# Design review: an antibody Fv against a bacterial DUF4258 domain-containing protein

Target, the DUF4258 domain-containing protein: MVHRFTEHALRVLEERNILREWVELTIAEPDYEETKPDGTRHYIRSIEAYGSRYLRVVVNERSEPPKIVTVFFDRRVSRRSR

Starting Fv, with heavy and light chains each numbered sequentially: VH: EVQLQQSGAELVRPGASVKLSCTTSGFDITDFMIHWVKQRPEQGLEWIGRLFANIGTAKYDPKFQGKATITVDTSSNTAYLHLSSLTSEDTAVYYCDGQVLFSPMDYWGPGTSVTVSS VL: DIVMTQSPSSLTVTTGEKVTMTCKSSQSLLLSGLKKNYLTWYQQKPGQSPKLLIYWASTRYSGVPDRFTGSGSGTDFTLSISGVQAEDLAVYYCQNTLGWGGTFGAGTKLELK

Here is the predicted structure of the unmutated complex.
């Protein structure tokens, strides 16, 4: 699957040292998926290699190819998930 | 057809600096992650660092911190490798390798020979 | 900080023979959730730039003959060439491709008798 990255997504990847394989894992094998009213698709996955924190990958799937808009570790998911 | 072109051979003195170029054609450089790779005569490949060309940021192997600086001019589709304080250990061929993110697409430049001689 | 160790450092064979070389990493390159090993093989013929040969440990790049086979998982990887041909004279490098870049092994030089 081919994805592009926004400038913002690349800056976050760089600044937060988010690894390529964590993003690929989250998109391919998410724990949770959501479609938001703005049309973005959110993929959410626990990353065992980083303390089982939840990574959220936000994708604009209307673009061709799909575009990763942002990525971040979402502390809200760990508070909601049981 | 995607190609990477590299600047010509350099003969330089110890202590000088050199700036090598890698120009993409057939593809916008902003879609690439550009790697720079060093190969000393009859030696193996050493990863220097890589550039996210779209945002112009680079990260380096610790061995090359302070030695190498990677930059880009997206308007000319050209990435650069700057090497400072040259010594005989810097005599090598320097390759650029363009990879499209989340794609198996991988393109190598022909290499630029740098010779550091006193 | 991942160290890649290739062996042997060189091989001399005749055309038609099967060749096997290994690459070991100091840490696992397996992403178990995807069952994907972030290990790449390159071929560098004399006087040429490296070329991508195999990615994800076992996937041949476009145009690579099927006599080239990558295998292994985790920390131990193998490149095999069945029926070596004269154009296979090269140095073969493995690379850790976890993250956004990574280290190379020292290479295995393939020579023909």
């Amino acid at each position: 699957m081919v994805h592009r990255f926004t400038e913002h997504a690349l800056r976050v990847l760089e600044e937060r040292n988010i690894l390529r394989e964590w993003v690929e894992l989250t998109i391919a094998e998410p724990d949770y998926e959501e479609t938001k009213p703005d049309g973005t698709r959110h993929y959410i996955r626990s990353i065992e290699a980083y303390g089982s924190r939840y990574l959220r990958v936000v994708v604009n799937e209307r673009s061709e190819p799909p575009k990763i808009v942002t990525v971040f570790f979402d502390r809200r998911v760990s508070r909601r998930s049981r | 057809e995607v190609q990477l072109q590299q600047s010509g051979a350099e003969l330089v003195r110890p202590g000088a600096s050199v700036k090598l170029s890698c120009t993409t054609s057939g593809f916008d450089i902003t879609d690439f992650m550009i790697h720079w790779v060093k190969q000393r005569p009859e030696q193996g490949l050493e990863w220097i660092g890589r550039l996210f060309a779209n945002i112009g940021t680079a990260k380096y192997d610790p061995k090359f911190q302070g030695k190498a600086t990677i930059t880009v001019d997206t308007s000319s589709n050209t990435a650069y490798l700057h090497l400072s304080s040259l010594t005989s250990e810097d005599t090598a061929v320097y390759y650029c390798d363009g990879q499209v993110l989340f794609s198996p697409m991988d393109y190598w430049g022909p290499g630029t020979s740098v010779t550091v001689s006193s | 900080d991942i160290v890649m160790t290739q062996s042997p450092s060189s091989l001399t064979v005749t055309t038609g023979e099967k060749v096997t070389m290994t690459c070991k990493s100091s840490q696992s390159l397996l992403l178990s959730g995807l069952k994907k090993n972030y290990l790449t093989w390159y071929q560098q013929k004399p006087g040429q730039s490296p070329k991508l040969l195999i990615y994800w440990a076992s996937t041949r790049y476009s145009g690579v003959p099927d006599r080239f086979t990558g295998s292994g998982s985790g920390t131990d990887f193998t490149l095999s060439i069945s029926g070596v041909q004269a154009e296979d004279l090269a140095v073969y490098y493995c690379q850790n491709t976890l993250g956004w870049g990574g280290t190379f092994g020292a290479g295995t030089k393939l020579e023909l008798k």

All structures and outcomes here were computed predictions, untested by experiment.

## Round 1

Changing heavy asparagine 54 to isoleucine gave a predicted verdict of impaired binding. Asn54 had rested against target Leu10, whereas isoleucine met target Glu7. Heavy Leu101 also lost target Phe5, and heavy Phe102 lost target Val23 and Glu24, suggesting that the branched side chain shifted the heavy chain's seating. The starting design remained the reference.

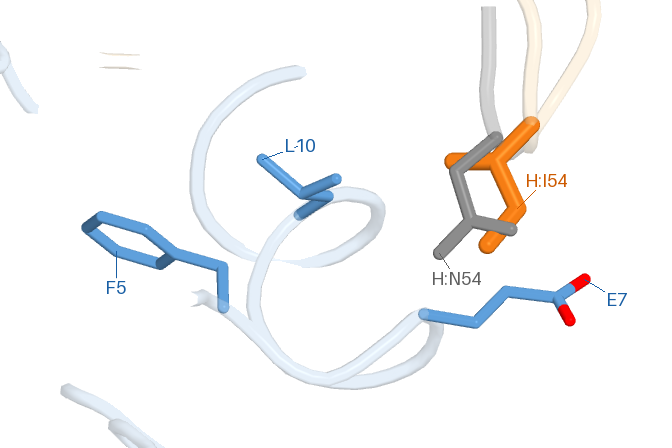
Heavy asparagine 54 (gray) to isoleucine (orange), with target Phe5, Glu7 and Leu10 in blue. Dashes in these pictures mark polar contacts in a single prediction; the text counts only contacts that most of the models share.

## Round 2

With light glycine 33 to valine and light tyrosine 38 to leucine, the variant was predicted to bind far more weakly than the reference. No reliable pose emerged. Gly33 had only grazed target Leu25 and Glu29, while Tyr38 had lain against target Glu21 and hydrogen-bonded to Glu24. Leucine's side chain could not supply that bond, and valine may have strained the loop, but neither replacement was tested alone.

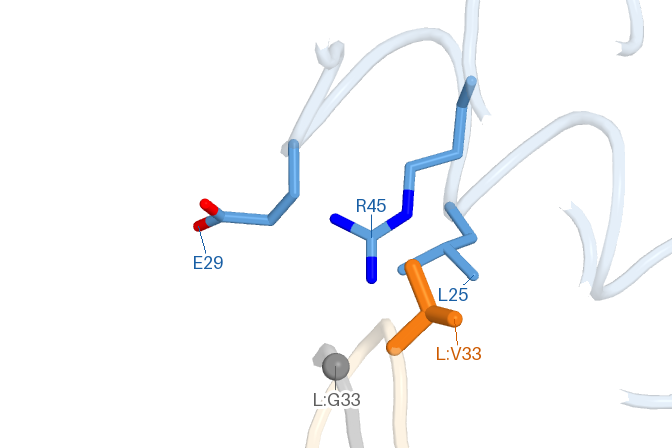
Light glycine 33 to valine, overlaid on the reference pose near target Leu25, Glu29 and Arg45.

## Round 3

The sequence containing light leucine 31 to arginine bound more loosely in the model. Leucine had contacted target Glu21 and Leu25; arginine kept only Glu21, adding a salt bridge to it. The charge pair apparently did not make up for losing a compact hydrophobic side chain.

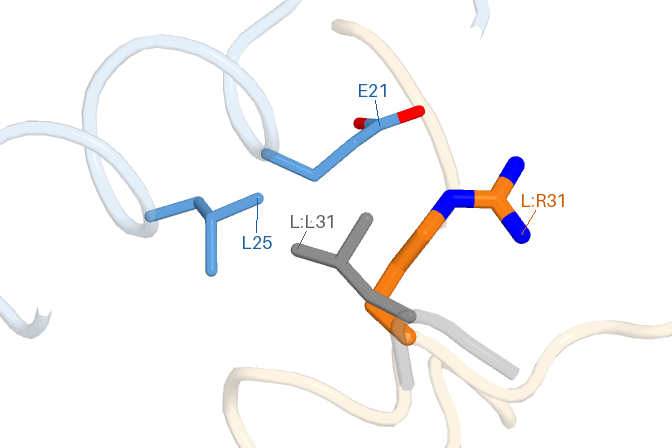
Light leucine 31 to arginine, beside target Glu21 and Leu25.

## Round 4

What heavy aspartate 31 to glutamate and light leucine 31 to tryptophan did together was sharply reduce predicted binding. Glutamate preserved the salt bridge to target Arg4 and added packing there. Tryptophan retained target Glu21 and Leu25, reached Trp22 and Ala49, and hydrogen-bonded to the Glu21 backbone. These richer contacts did not explain the decline, although the bulky indole may have fitted poorly.

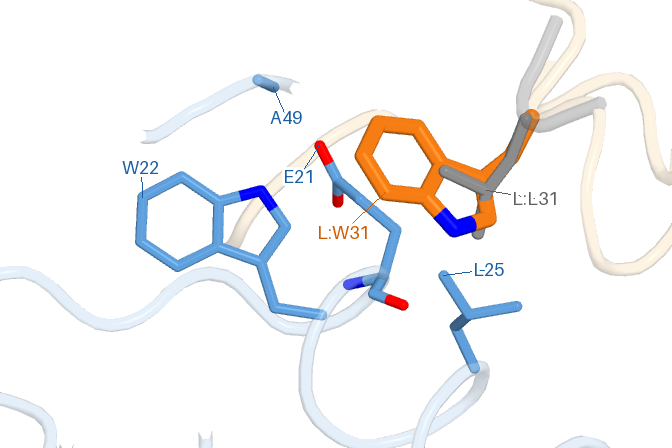
Light leucine 31 to tryptophan, with target Glu21, Trp22, Leu25 and Ala49.

## Round 5

When introduced together, heavy valine 100 to tyrosine and light lysine 35 to asparagine improved predicted binding. Neither position touched the target consistently before or after, and light Tyr38 lost its packing against target Glu24, so the contacts offered no explanation. Both replacements entered the new reference, their separate contributions unknown.

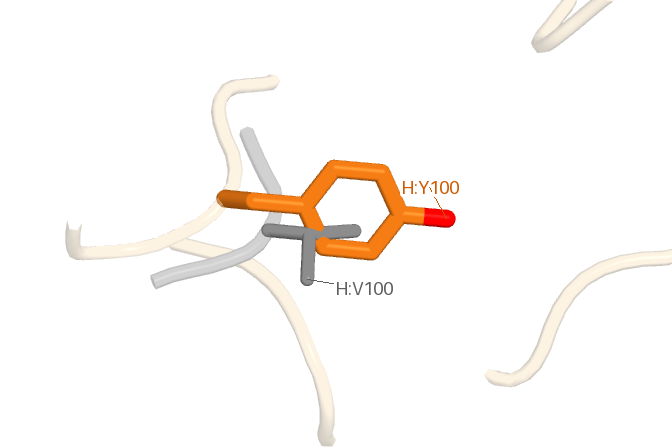
Heavy valine 100 to tyrosine, with no target residue near enough to draw.

## Round 6

Here heavy alanine 58 to isoleucine greatly lowered modelled binding. Alanine had just brushed target Glu14, and isoleucine found no lasting partner. Light Leu98 gained target Leu19, but heavy Leu101 lost target Phe5 and heavy Phe102 lost target Val23 and Ile68. Extra bulk between heavy Thr57 and Lys59, both of which held target Glu14, may have disturbed the wider fit.

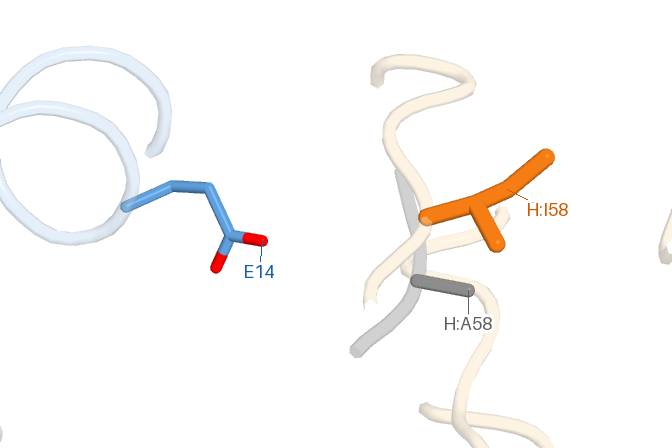
Heavy alanine 58 to isoleucine, near target Glu14.

## Round 7

For heavy aspartate 31 to tryptophan, the predicted verdict was a roughly equivalent binder. The salt bridge to target Arg4 gave way to packing against Arg4 and Pro65, and heavy Thr30 gained a hydrogen bond to that arginine. The new interactions plausibly offset the lost charge pair. The reference kept Asp31.

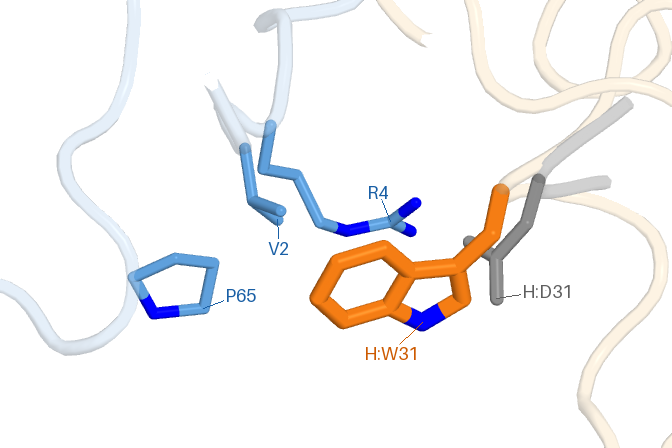
Heavy aspartate 31 to tryptophan, with target Val2, Arg4 and Pro65.

## Round 8

Against the reference, the heavy alanine 58 to methionine variant was computed to bind far more weakly. Alanine's glancing contact with target Glu14 disappeared, and heavy Lys59 lost its packing on that glutamate and its hydrogen bond to the glutamate's backbone. The backbone of light Thr97 also released target Arg20. With both branched and flexible replacements disfavored, position 58 appeared to need a small residue.

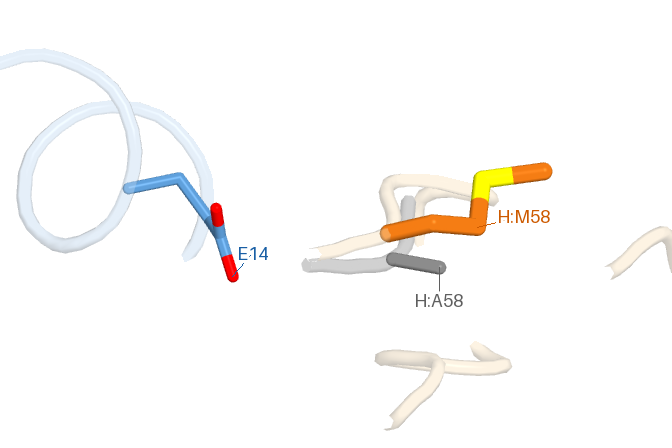
Heavy alanine 58 to methionine, near target Glu14.

## Round 9

The sequence carrying heavy arginine 50 to tyrosine was predicted to bind much more loosely. Arginine had formed a salt bridge with target Glu14; neutral tyrosine made no persistent contact. Hydrogen bonds from heavy Thr57 and Lys59 to that glutamate vanished too, and heavy Phe52 left target Leu10. Arg50 therefore seemed to anchor a larger polar network.

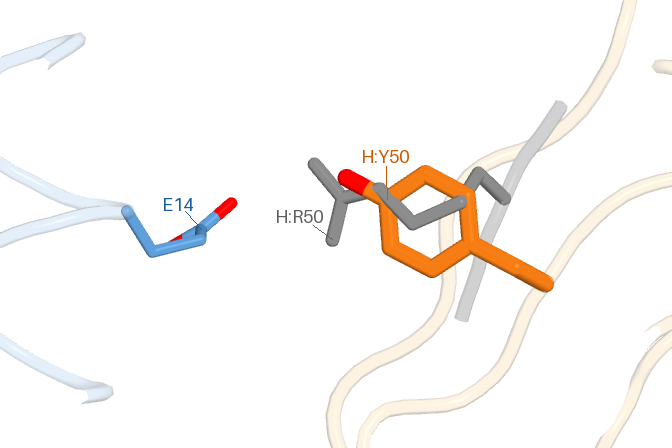
Heavy arginine 50 to tyrosine, with target Glu14.

## Round 10

The joint effect of light leucine 31 to histidine and light leucine 34 to glutamine was a large drop in predicted binding. The complex could not be placed with confidence. Both leucines had covered target Leu25, with the first also meeting target Glu21 and the second Glu24. More polar side chains probably suited this patch poorly, though neither could be singled out.

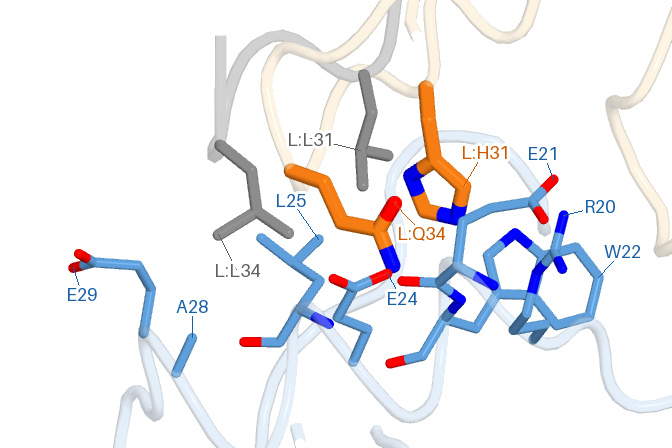
Light leucine 31 to histidine and leucine 34 to glutamine, overlaid on the reference pose near target Glu21, Glu24 and Leu25.

## Round 11

Once introduced, heavy threonine 57 to serine improved modelled binding and joined the reference. Serine kept both the hydrogen bond and the packing with target Glu14, so the contacts did not account for the gain. Removing the methyl group may have let the hydroxyl settle more comfortably.

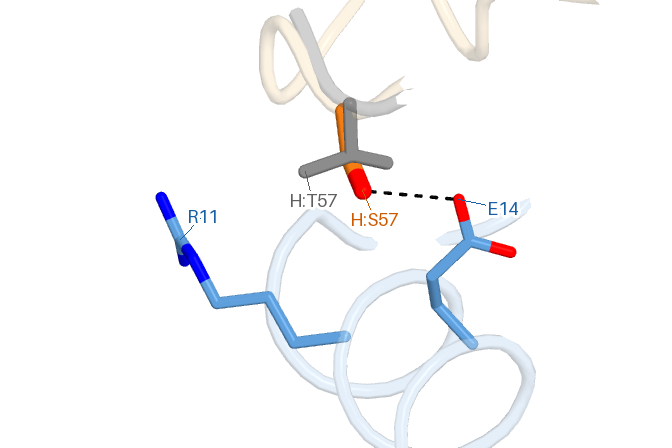
Heavy threonine 57 to serine, beside target Arg11 and Glu14.

## Round 12

Here heavy phenylalanine 102 to leucine raised predicted binding and was carried forward. Leucine held on to target His3, Phe5 and Val23 while giving up Met1, Arg20, Glu24 and Ile68. Heavy Tyr100 now reached target Val2 and light Leu34 reached target Glu29, although light Lys36 lost its salt bridge to target Glu24. A smaller hydrophobic residue may have allowed the surrounding loops to seat better.

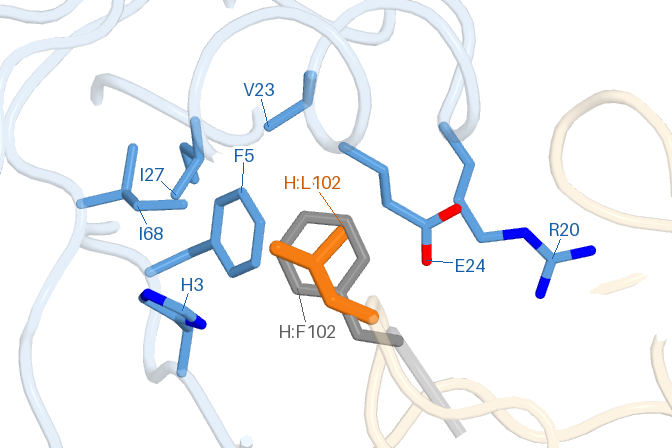
Heavy phenylalanine 102 to leucine, among target His3, Phe5, Arg20, Val23, Glu24, Ile27 and Ile68.

## Round 13

The computed verdict on light glycine 99 to asparagine was an impaired binder. Glycine's backbone had hydrogen-bonded to target Arg20 and Glu21; asparagine kept only the Glu21 bond and leaned on target Leu19. Light Leu31 regained target Leu25 and light Lys36 its salt bridge, but heavy Lys59 lost its bond to the target Glu14 backbone. Glycine's flexibility probably helped this loop present its backbone.

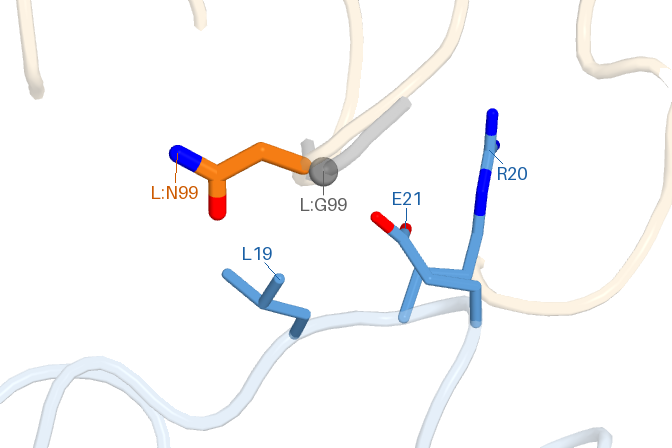
Light glycine 99 to asparagine, with target Leu19, Arg20 and Glu21.

## Round 14

With heavy tyrosine 100 to arginine and light tryptophan 100 to leucine, variant and reference were predicted to bind about equally. Neither new residue engaged the target steadily, whereas tyrosine had touched target Val2, and tryptophan had covered target Leu13, Leu19 and Arg20 and hydrogen-bonded to the Ile18 backbone. Some packing elsewhere also went, but heavy Met33 and Phe52 gained target Arg20 and heavy Leu101 gained target Leu10, perhaps compensating. Neither replacement was kept.

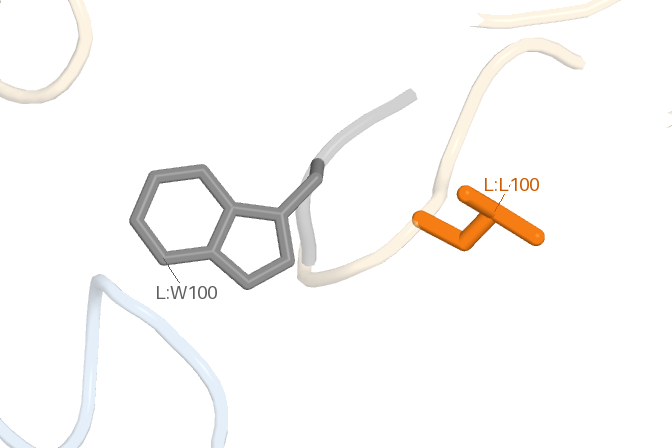
Light tryptophan 100 to leucine, with the earlier binder overlaid on the new pose and no target residue near enough to draw.

## Round 15

The sequence containing heavy arginine 50 to isoleucine and heavy isoleucine 55 to methionine bound far more loosely in the model. The salt bridge to target Glu14 was gone, and heavy Phe52 and Ser57 lost, respectively, their packing and hydrogen bond there. Methionine kept target Glu7 and Leu10 but not Arg11. New contacts, including light Trp100 against target Phe5 and Leu10, apparently fell short. Round 9 pointed to the missing arginine as a likely cause, though methionine may have contributed.

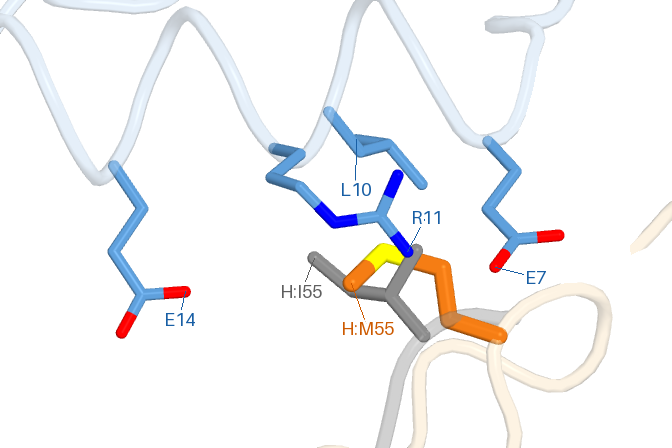
Heavy isoleucine 55 to methionine, with target Glu7, Leu10, Arg11 and Glu14.

## Final design and target preferences

The best design came from round 12 and was predicted to bind far better than the start, with a confidently modelled interface. It carried heavy threonine 57 to serine, valine 100 to tyrosine and phenylalanine 102 to leucine, plus light lysine 35 to asparagine.

Final sequence: VH: EVQLQQSGAELVRPGASVKLSCTTSGFDITDFMIHWVKQRPEQGLEWIGRLFANIGSAKYDPKFQGKATITVDTSSNTAYLHLSSLTSEDTAVYYCDGQYLLSPMDYWGPGTSVTVSS VL: DIVMTQSPSSLTVTTGEKVTMTCKSSQSLLLSGLNKNYLTWYQQKPGQSPKLLIYWASTRYSGVPDRFTGSGSGTDFTLSISGVQAEDLAVYYCQNTLGWGGTFGAGTKLELK

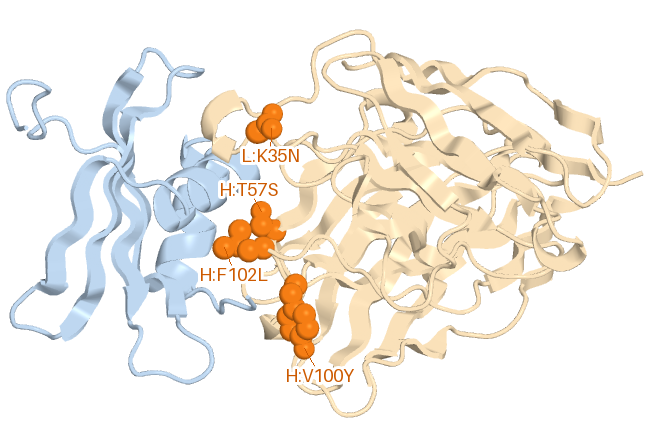
The final complex, with the target pale blue, the binder pale orange and the changed side chains as orange spheres.

On the heavy chain, the predictions favored a polar network around target Glu14: positive Arg50 and Lys59, a small hydroxyl at 57 and little bulk at 58. Heavy Phe52, Asn54 and Ile55 covered target Leu10, while leucines at heavy 101 and 102 suited target Phe5. Heavy 31 could meet target Arg4 with either an acid or an indole.

On the light chain, they favored leucines at 31 and 34 and tyrosine at 38 along the target helix bearing Glu21, Glu24 and Leu25, though 34 and 38 were tested only in paired replacements. Glycine was preferred at light 99 for backbone bonding, while light Trp100 was dispensable in one pairing.

The predictions argued against removing heavy Arg50, enlarging heavy Ala58 or light Gly99, placing isoleucine at heavy 54, or making light 31 bulkier or more polar. Additional contacts alone were a poor guide to predicted binding.